Scientist: The target is a DUF7689 domain-containing protein from the Terrabacteria group, possibly just one domain of it: MNGRLEYRKLLRFPNLENTEYEVTSEETVDYNCFAFVAGEEDCRWDPVDPDGYWPDGVPRELTLDAFIKAYQTIGYECCDNGEIEPGFQKIAIYTYNGEPQHAAIQEENGMWKSKLGDWEDIQHELKGLENPNYYGVVQQILKRPVNLLK

The starting design is a 69-residue minibinder: DLEEFREELRNELIEEFAETLRELREAEASGDEERAEALRKALRAMYRTFRQNFGHIPESMQAAVMALR

Where does it sit?

Colleague: Mostly against target loops, including the acidic stretch from Asp46 to Asp51 and the segment around Asp118. The binder's second helix makes most of the polar contacts, while its third rests on the target's Val48. All structures and binding outcomes here are computed, not measured.

Scientist: If we make R44M and Q52L in the binder, do we lose affinity?

Colleague: Yes, predicted affinity falls sharply, and no reliable bound structure emerges. The binder's Arg44 forms salt bridges with target Asp49 and Asp51, and its Gln52 hydrogen-bonds to the backbone of target Leu116 and Asp118. Hydrophobic replacements can do neither, though we can't apportion the blame.

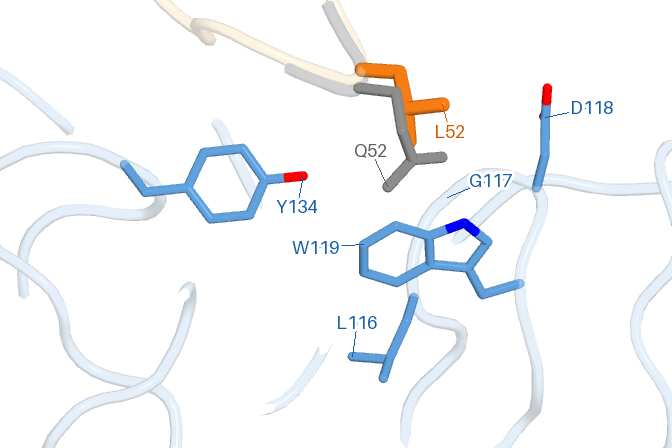
Q52L near target Leu116, Asp118 and Trp119, with the old side chain gray, the new one orange and target residues blue. In every panel, a dashed line is a polar contact in that particular model; only those that persist from model to model count as bonds in the text.

Scientist: What should we expect from V65I against the baseline, our best design so far?

Colleague: Predicted binding is comparable. Isoleucine keeps this third-helix position against target Val48 and also reaches Asp49, to no apparent benefit. Valine stays.

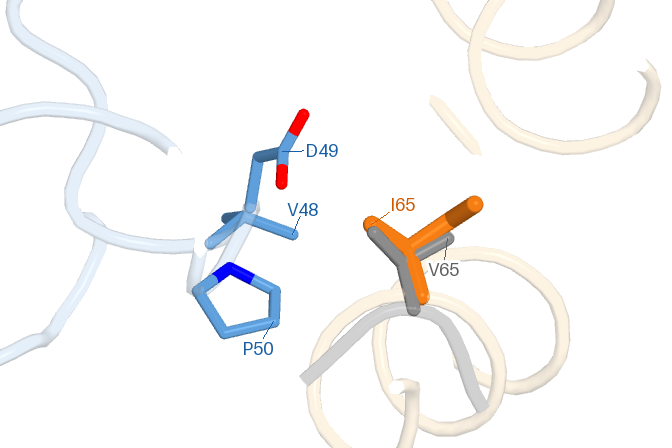
V65I beside target Val48, Asp49 and Pro50.

Scientist: Should M66R go into affinity maturation?

Colleague: Yes, it is predicted to boost binding. Methionine simply rests on target Val48. Arginine keeps that contact and adds hydrogen bonds to the backbone of target Pro47 and Arg60, so its polar tip probably supplies the gain. This becomes the baseline.

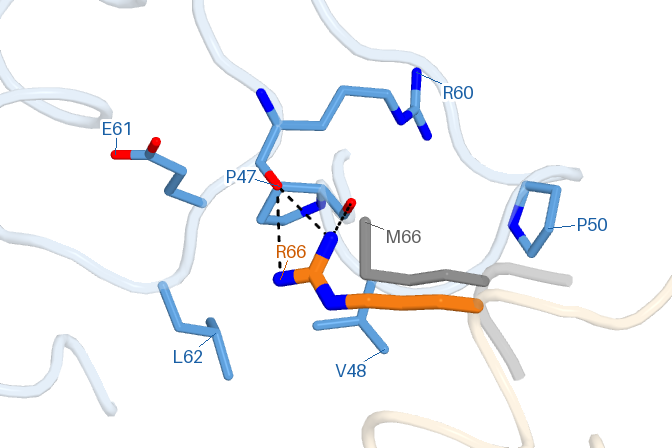
M66R near target Pro47, Val48 and Arg60.

Scientist: Do R6M and F54I together cost us affinity?

Colleague: No, we gain predicted affinity. In the first helix, the binder's Arg6 sits near target Arg12, positive against positive, whereas methionine nestles against it. Position 54 only grazes the target with either side chain, and the binder's Asn53 loses a hydrogen bond to Arg12. Relieved repulsion is plausible, but neither mutation is tested alone. Both join the baseline.

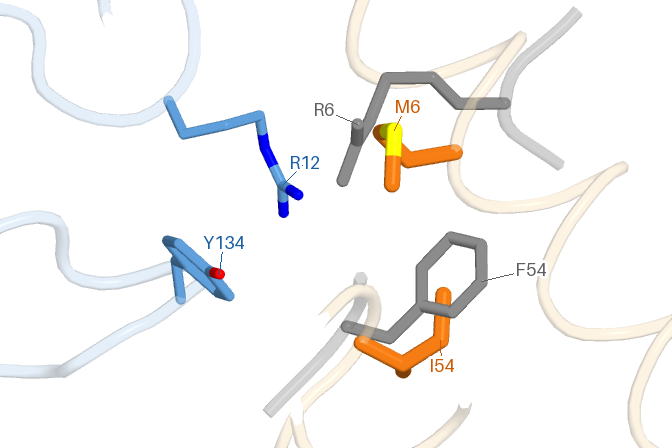
R6M and F54I with target Arg12 and Tyr134.

Scientist: How is F50H expected to compare?

Colleague: Modelled binding is much impaired. Neither side chain at this second-helix position touches the target consistently, yet the binder's Tyr47 loses its packing on target Asp46, and its Gln62 on target Val48. Phenylalanine may support the binder's own fold in a way the more polar histidine cannot.

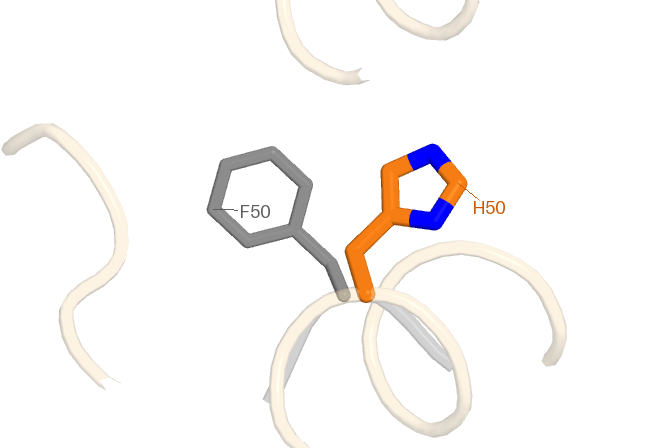
F50H, with no target residue close enough to draw.

Scientist: Is R51K worth including?

Colleague: It's optional, as predicted binding is about the same. The binder's Arg51 only brushes the target. Lysine forms a salt bridge with target Asp46 but also approaches target Arg44, so attraction and repulsion may cancel. We keep arginine.

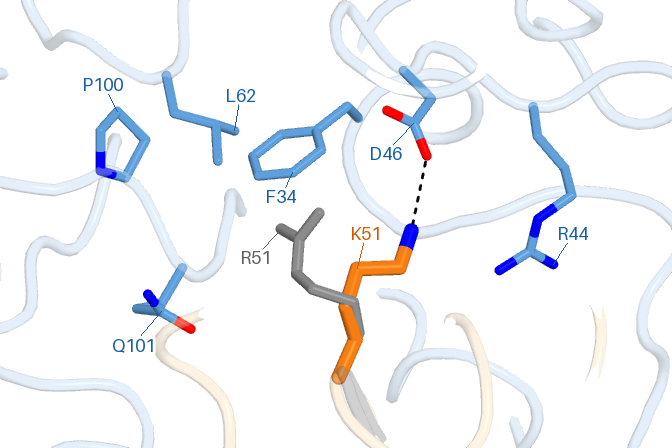
R51K near target Arg44 and Asp46.

Scientist: Would L2F with Q62I lose affinity?

Colleague: Yes, modelled affinity falls. Binder position 2 trades target Leu11 for Arg12, while the binder's Met6 loses its hold on Arg12. Ile62 keeps glutamine's contact with target Val48 and adds target Leu62, but the binder's Arg66 loses its hydrogen bond to Pro47. Either disturbance could matter.

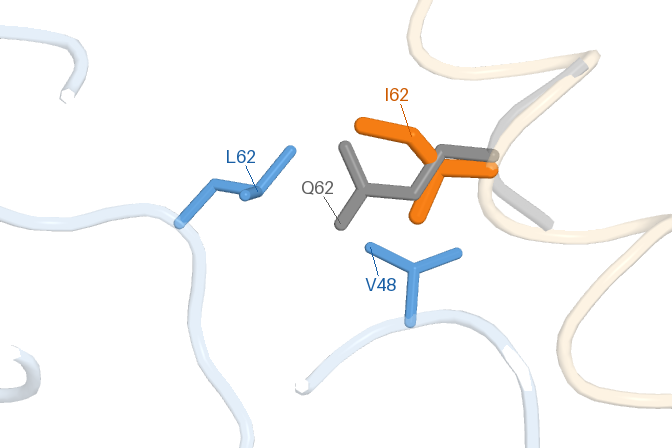
Q62I beside target Val48 and Leu62.

Scientist: What is the outlook for Q52K with R66W?

Colleague: Binding is predicted to be far weaker, with no dependable placement on the target. The binder's Gln52 and Arg66 both hydrogen-bond to target backbone. Lysine lacks glutamine's amide, and tryptophan cannot mimic arginine's flexible reach, but their effects can't be separated.

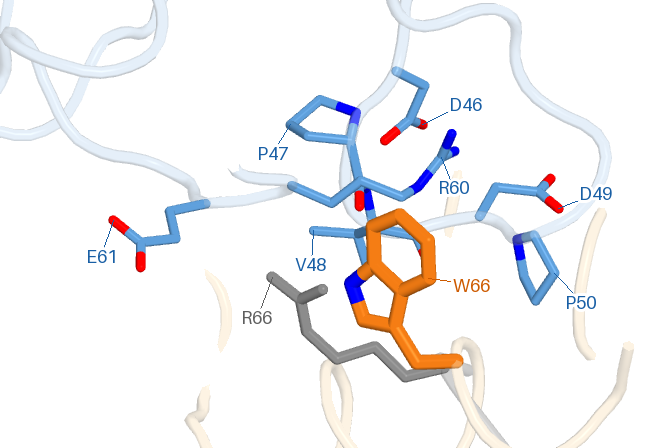
R66W laid onto the earlier design's pose, near target Pro47, Val48 and Arg60.

Scientist: Should we take N53E forward?

Colleague: We needn't, since predicted binding seems unaffected. Binder position 53 hydrogen-bonds to target Arg12 through its own backbone, which glutamate does just as asparagine does. A few neighboring contacts rearrange, and the baseline stands.

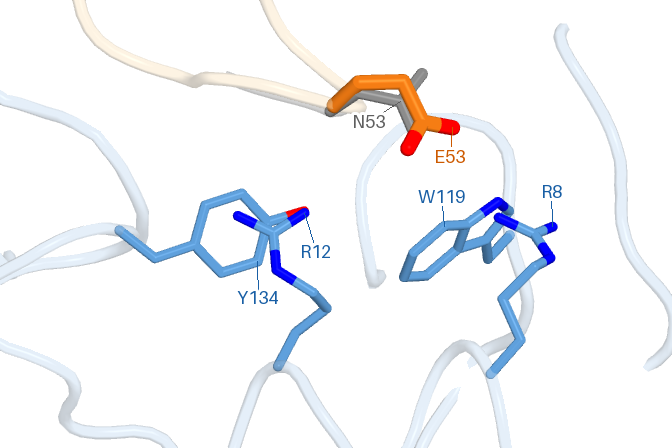
N53E near target Arg8 and Arg12.

Scientist: If we make Q62I alone, does affinity drop?

Colleague: Yes, in the prediction it does. Isoleucine still lies against target Val48, but the binder's Arg66 again loses its bond to Pro47, and its Gln52 loses packing on Asp118. So this mutation could explain the earlier decline with L2F. The branched side chain may shift how the third helix sits.

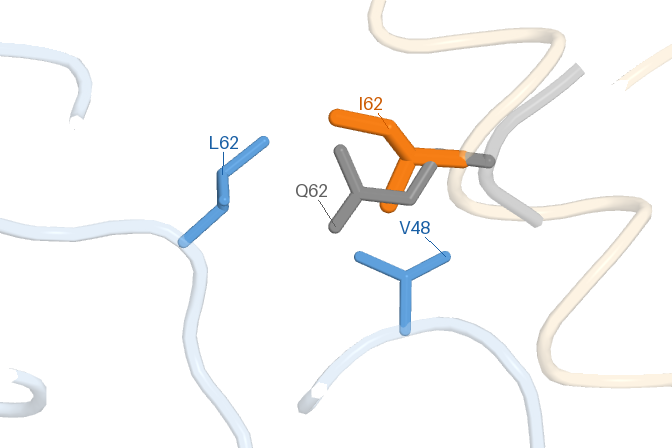
Q62I alone, with target Val48 and Leu62.

Scientist: How should Y47A fare against the baseline?

Colleague: Likely far worse, and no convincing complex is predicted. The binder's Tyr47 hydrogen-bonds to target Asp46 and lies against both Asp46 and Val48. Alanine removes ring and hydroxyl together, suggesting that this tyrosine is an anchor.

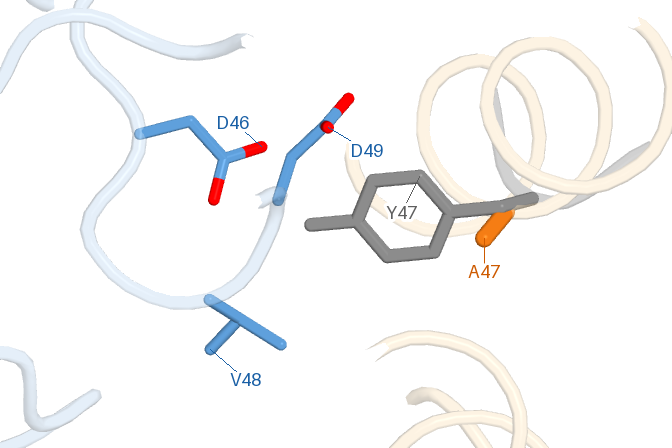
Y47A beside target Asp46, Val48 and Asp49.

Scientist: Do N53E and V65I belong in the next round as a pair?

Colleague: They're optional, with binding expected to be much the same. The binder's Glu53 now adds a salt bridge to target Arg12, while Ile65 touches target Val48 and Asp49 as the baseline's valine does. An extra charge pair evidently needn't bring a gain, and neither mutation is kept.

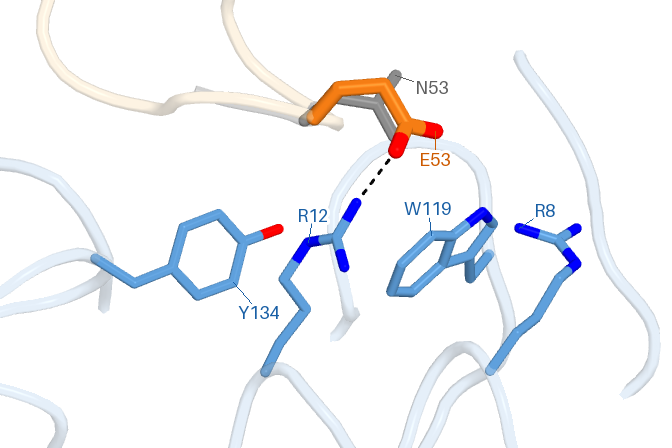
N53E with target Arg8, Arg12, Trp119 and Tyr134.

Scientist: Do we give up affinity with I57V and R66A?

Colleague: Yes, computed affinity declines. In the binder's loop, valine loses isoleucine's contact with target Leu62. Ala66 gives up both hydrogen bonds to the target backbone and only skims Val48. Both side chains seem too short, though either could account for the loss.

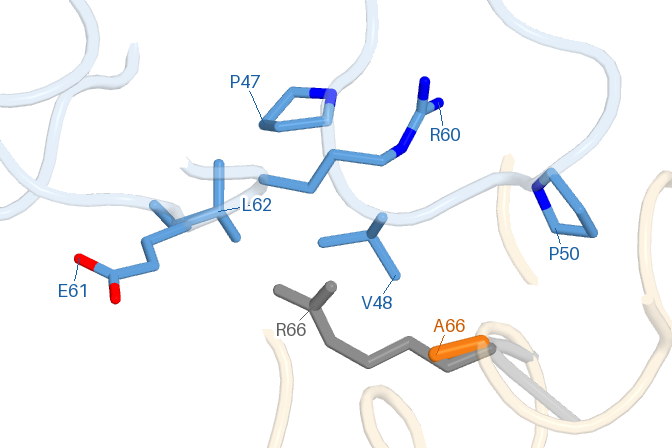
R66A near target Pro47, Val48 and Arg60.

Scientist: What is the forecast for I54V with V65M?

Colleague: The variant is expected to bind less well than the baseline. Binder position 54 still just grazes target Asn133 and Tyr134, and Met65 keeps valine's partners, target Val48 and Asp49. Those contacts don't explain the decline.

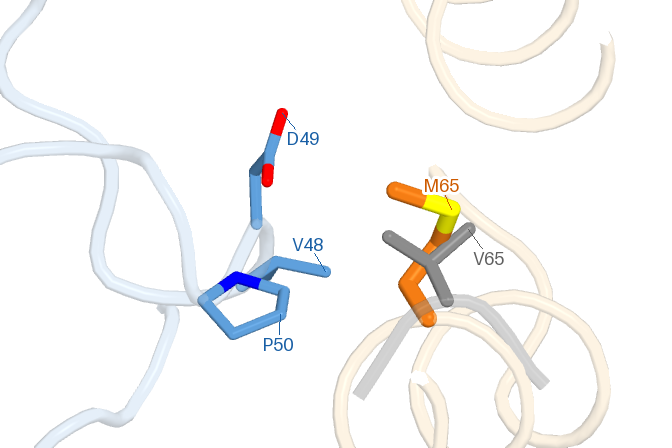
V65M beside target Val48, Asp49 and Pro50.

Scientist: Should M6Q and I57M go in?

Colleague: No, they are predicted to undermine binding severely. The binder's Gln6 hardly reaches target Arg12, and its Met57 no longer sits firmly on target Leu62. New contacts from the binder's Arg51 don't compensate. Two hydrophobic contacts loosen at once, so either may be responsible.

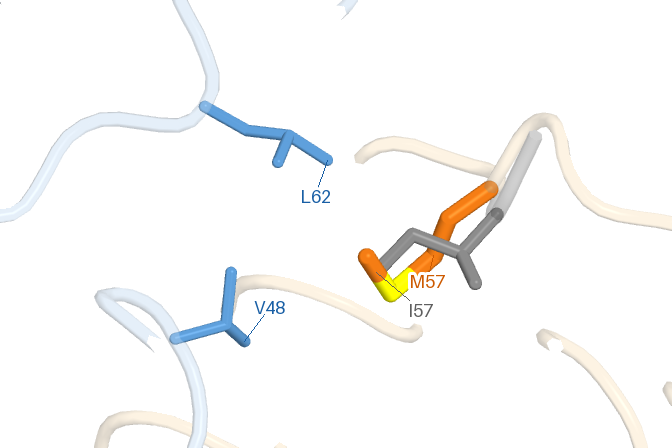
I57M near target Val48 and Leu62.

Scientist: And if we make Q52M and H56F, do we lose affinity?

Colleague: Yes, predicted affinity drops steeply. The binder's Met52 still lies against target Asp118 and Trp119, but loses glutamine's hydrogen bonds to the Leu116 and Asp118 backbone. Phe56 stays on target Tyr96 but reaches Glu99 through its backbone instead of a histidine side chain. Packing apparently doesn't replace those polar contacts, though neither mutation is isolated.

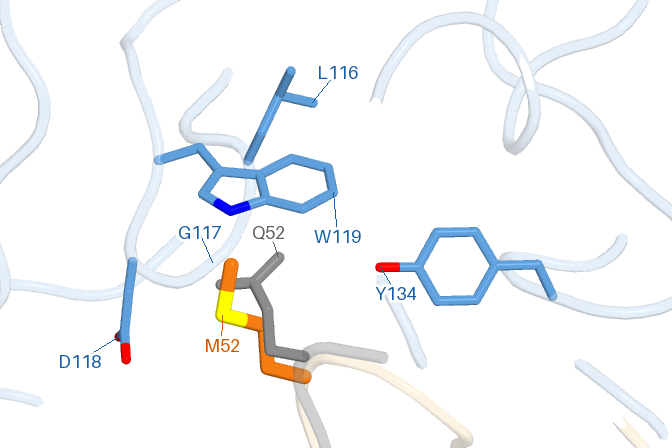
Q52M near target Leu116, Asp118 and Trp119.

Scientist: Which design comes out best?

Colleague: The one carrying R6M, F54I and M66R, with a confidently modelled interface and better predicted binding than the start: DLEEFMEELRNELIEEFAETLRELREAEASGDEERAEALRKALRAMYRTFRQNIGHIPESMQAAVRALR

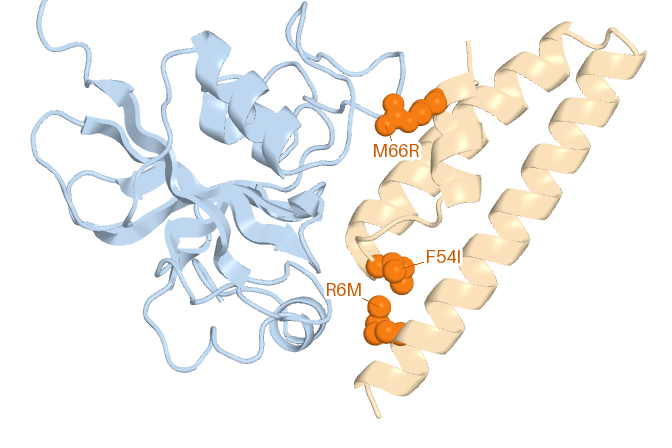
The final complex, with the target pale blue, the binder pale orange and the mutated side chains as orange spheres.

Scientist: So what does this target want from a binder?

Colleague: The predictions favor hydrogen bonds backed by close packing. The clearest cases are the binder's Tyr47 on target Asp46 and Val48, and its Arg66 reaching the backbone of target Pro47 and Arg60. Binder Phe50 seems to provide support from behind.

Paired mutations give less certain support for the binder's Gln52 at the target's Leu116 to Asp118 backbone, Arg44 facing target Asp49 and Asp51, His56 by target Glu99, and Ile57 on target Leu62. They also favor methionine at binder position 6, beside target Arg12, together with Ile54.

Binder position 51 tolerates lysine, 53 glutamate and 65 isoleucine, without predicted gain. The predictions argue against isoleucine at 62, histidine at 50, stripping the ring from 47, and trading the hydrogen-bonding side chains for purely hydrophobic ones.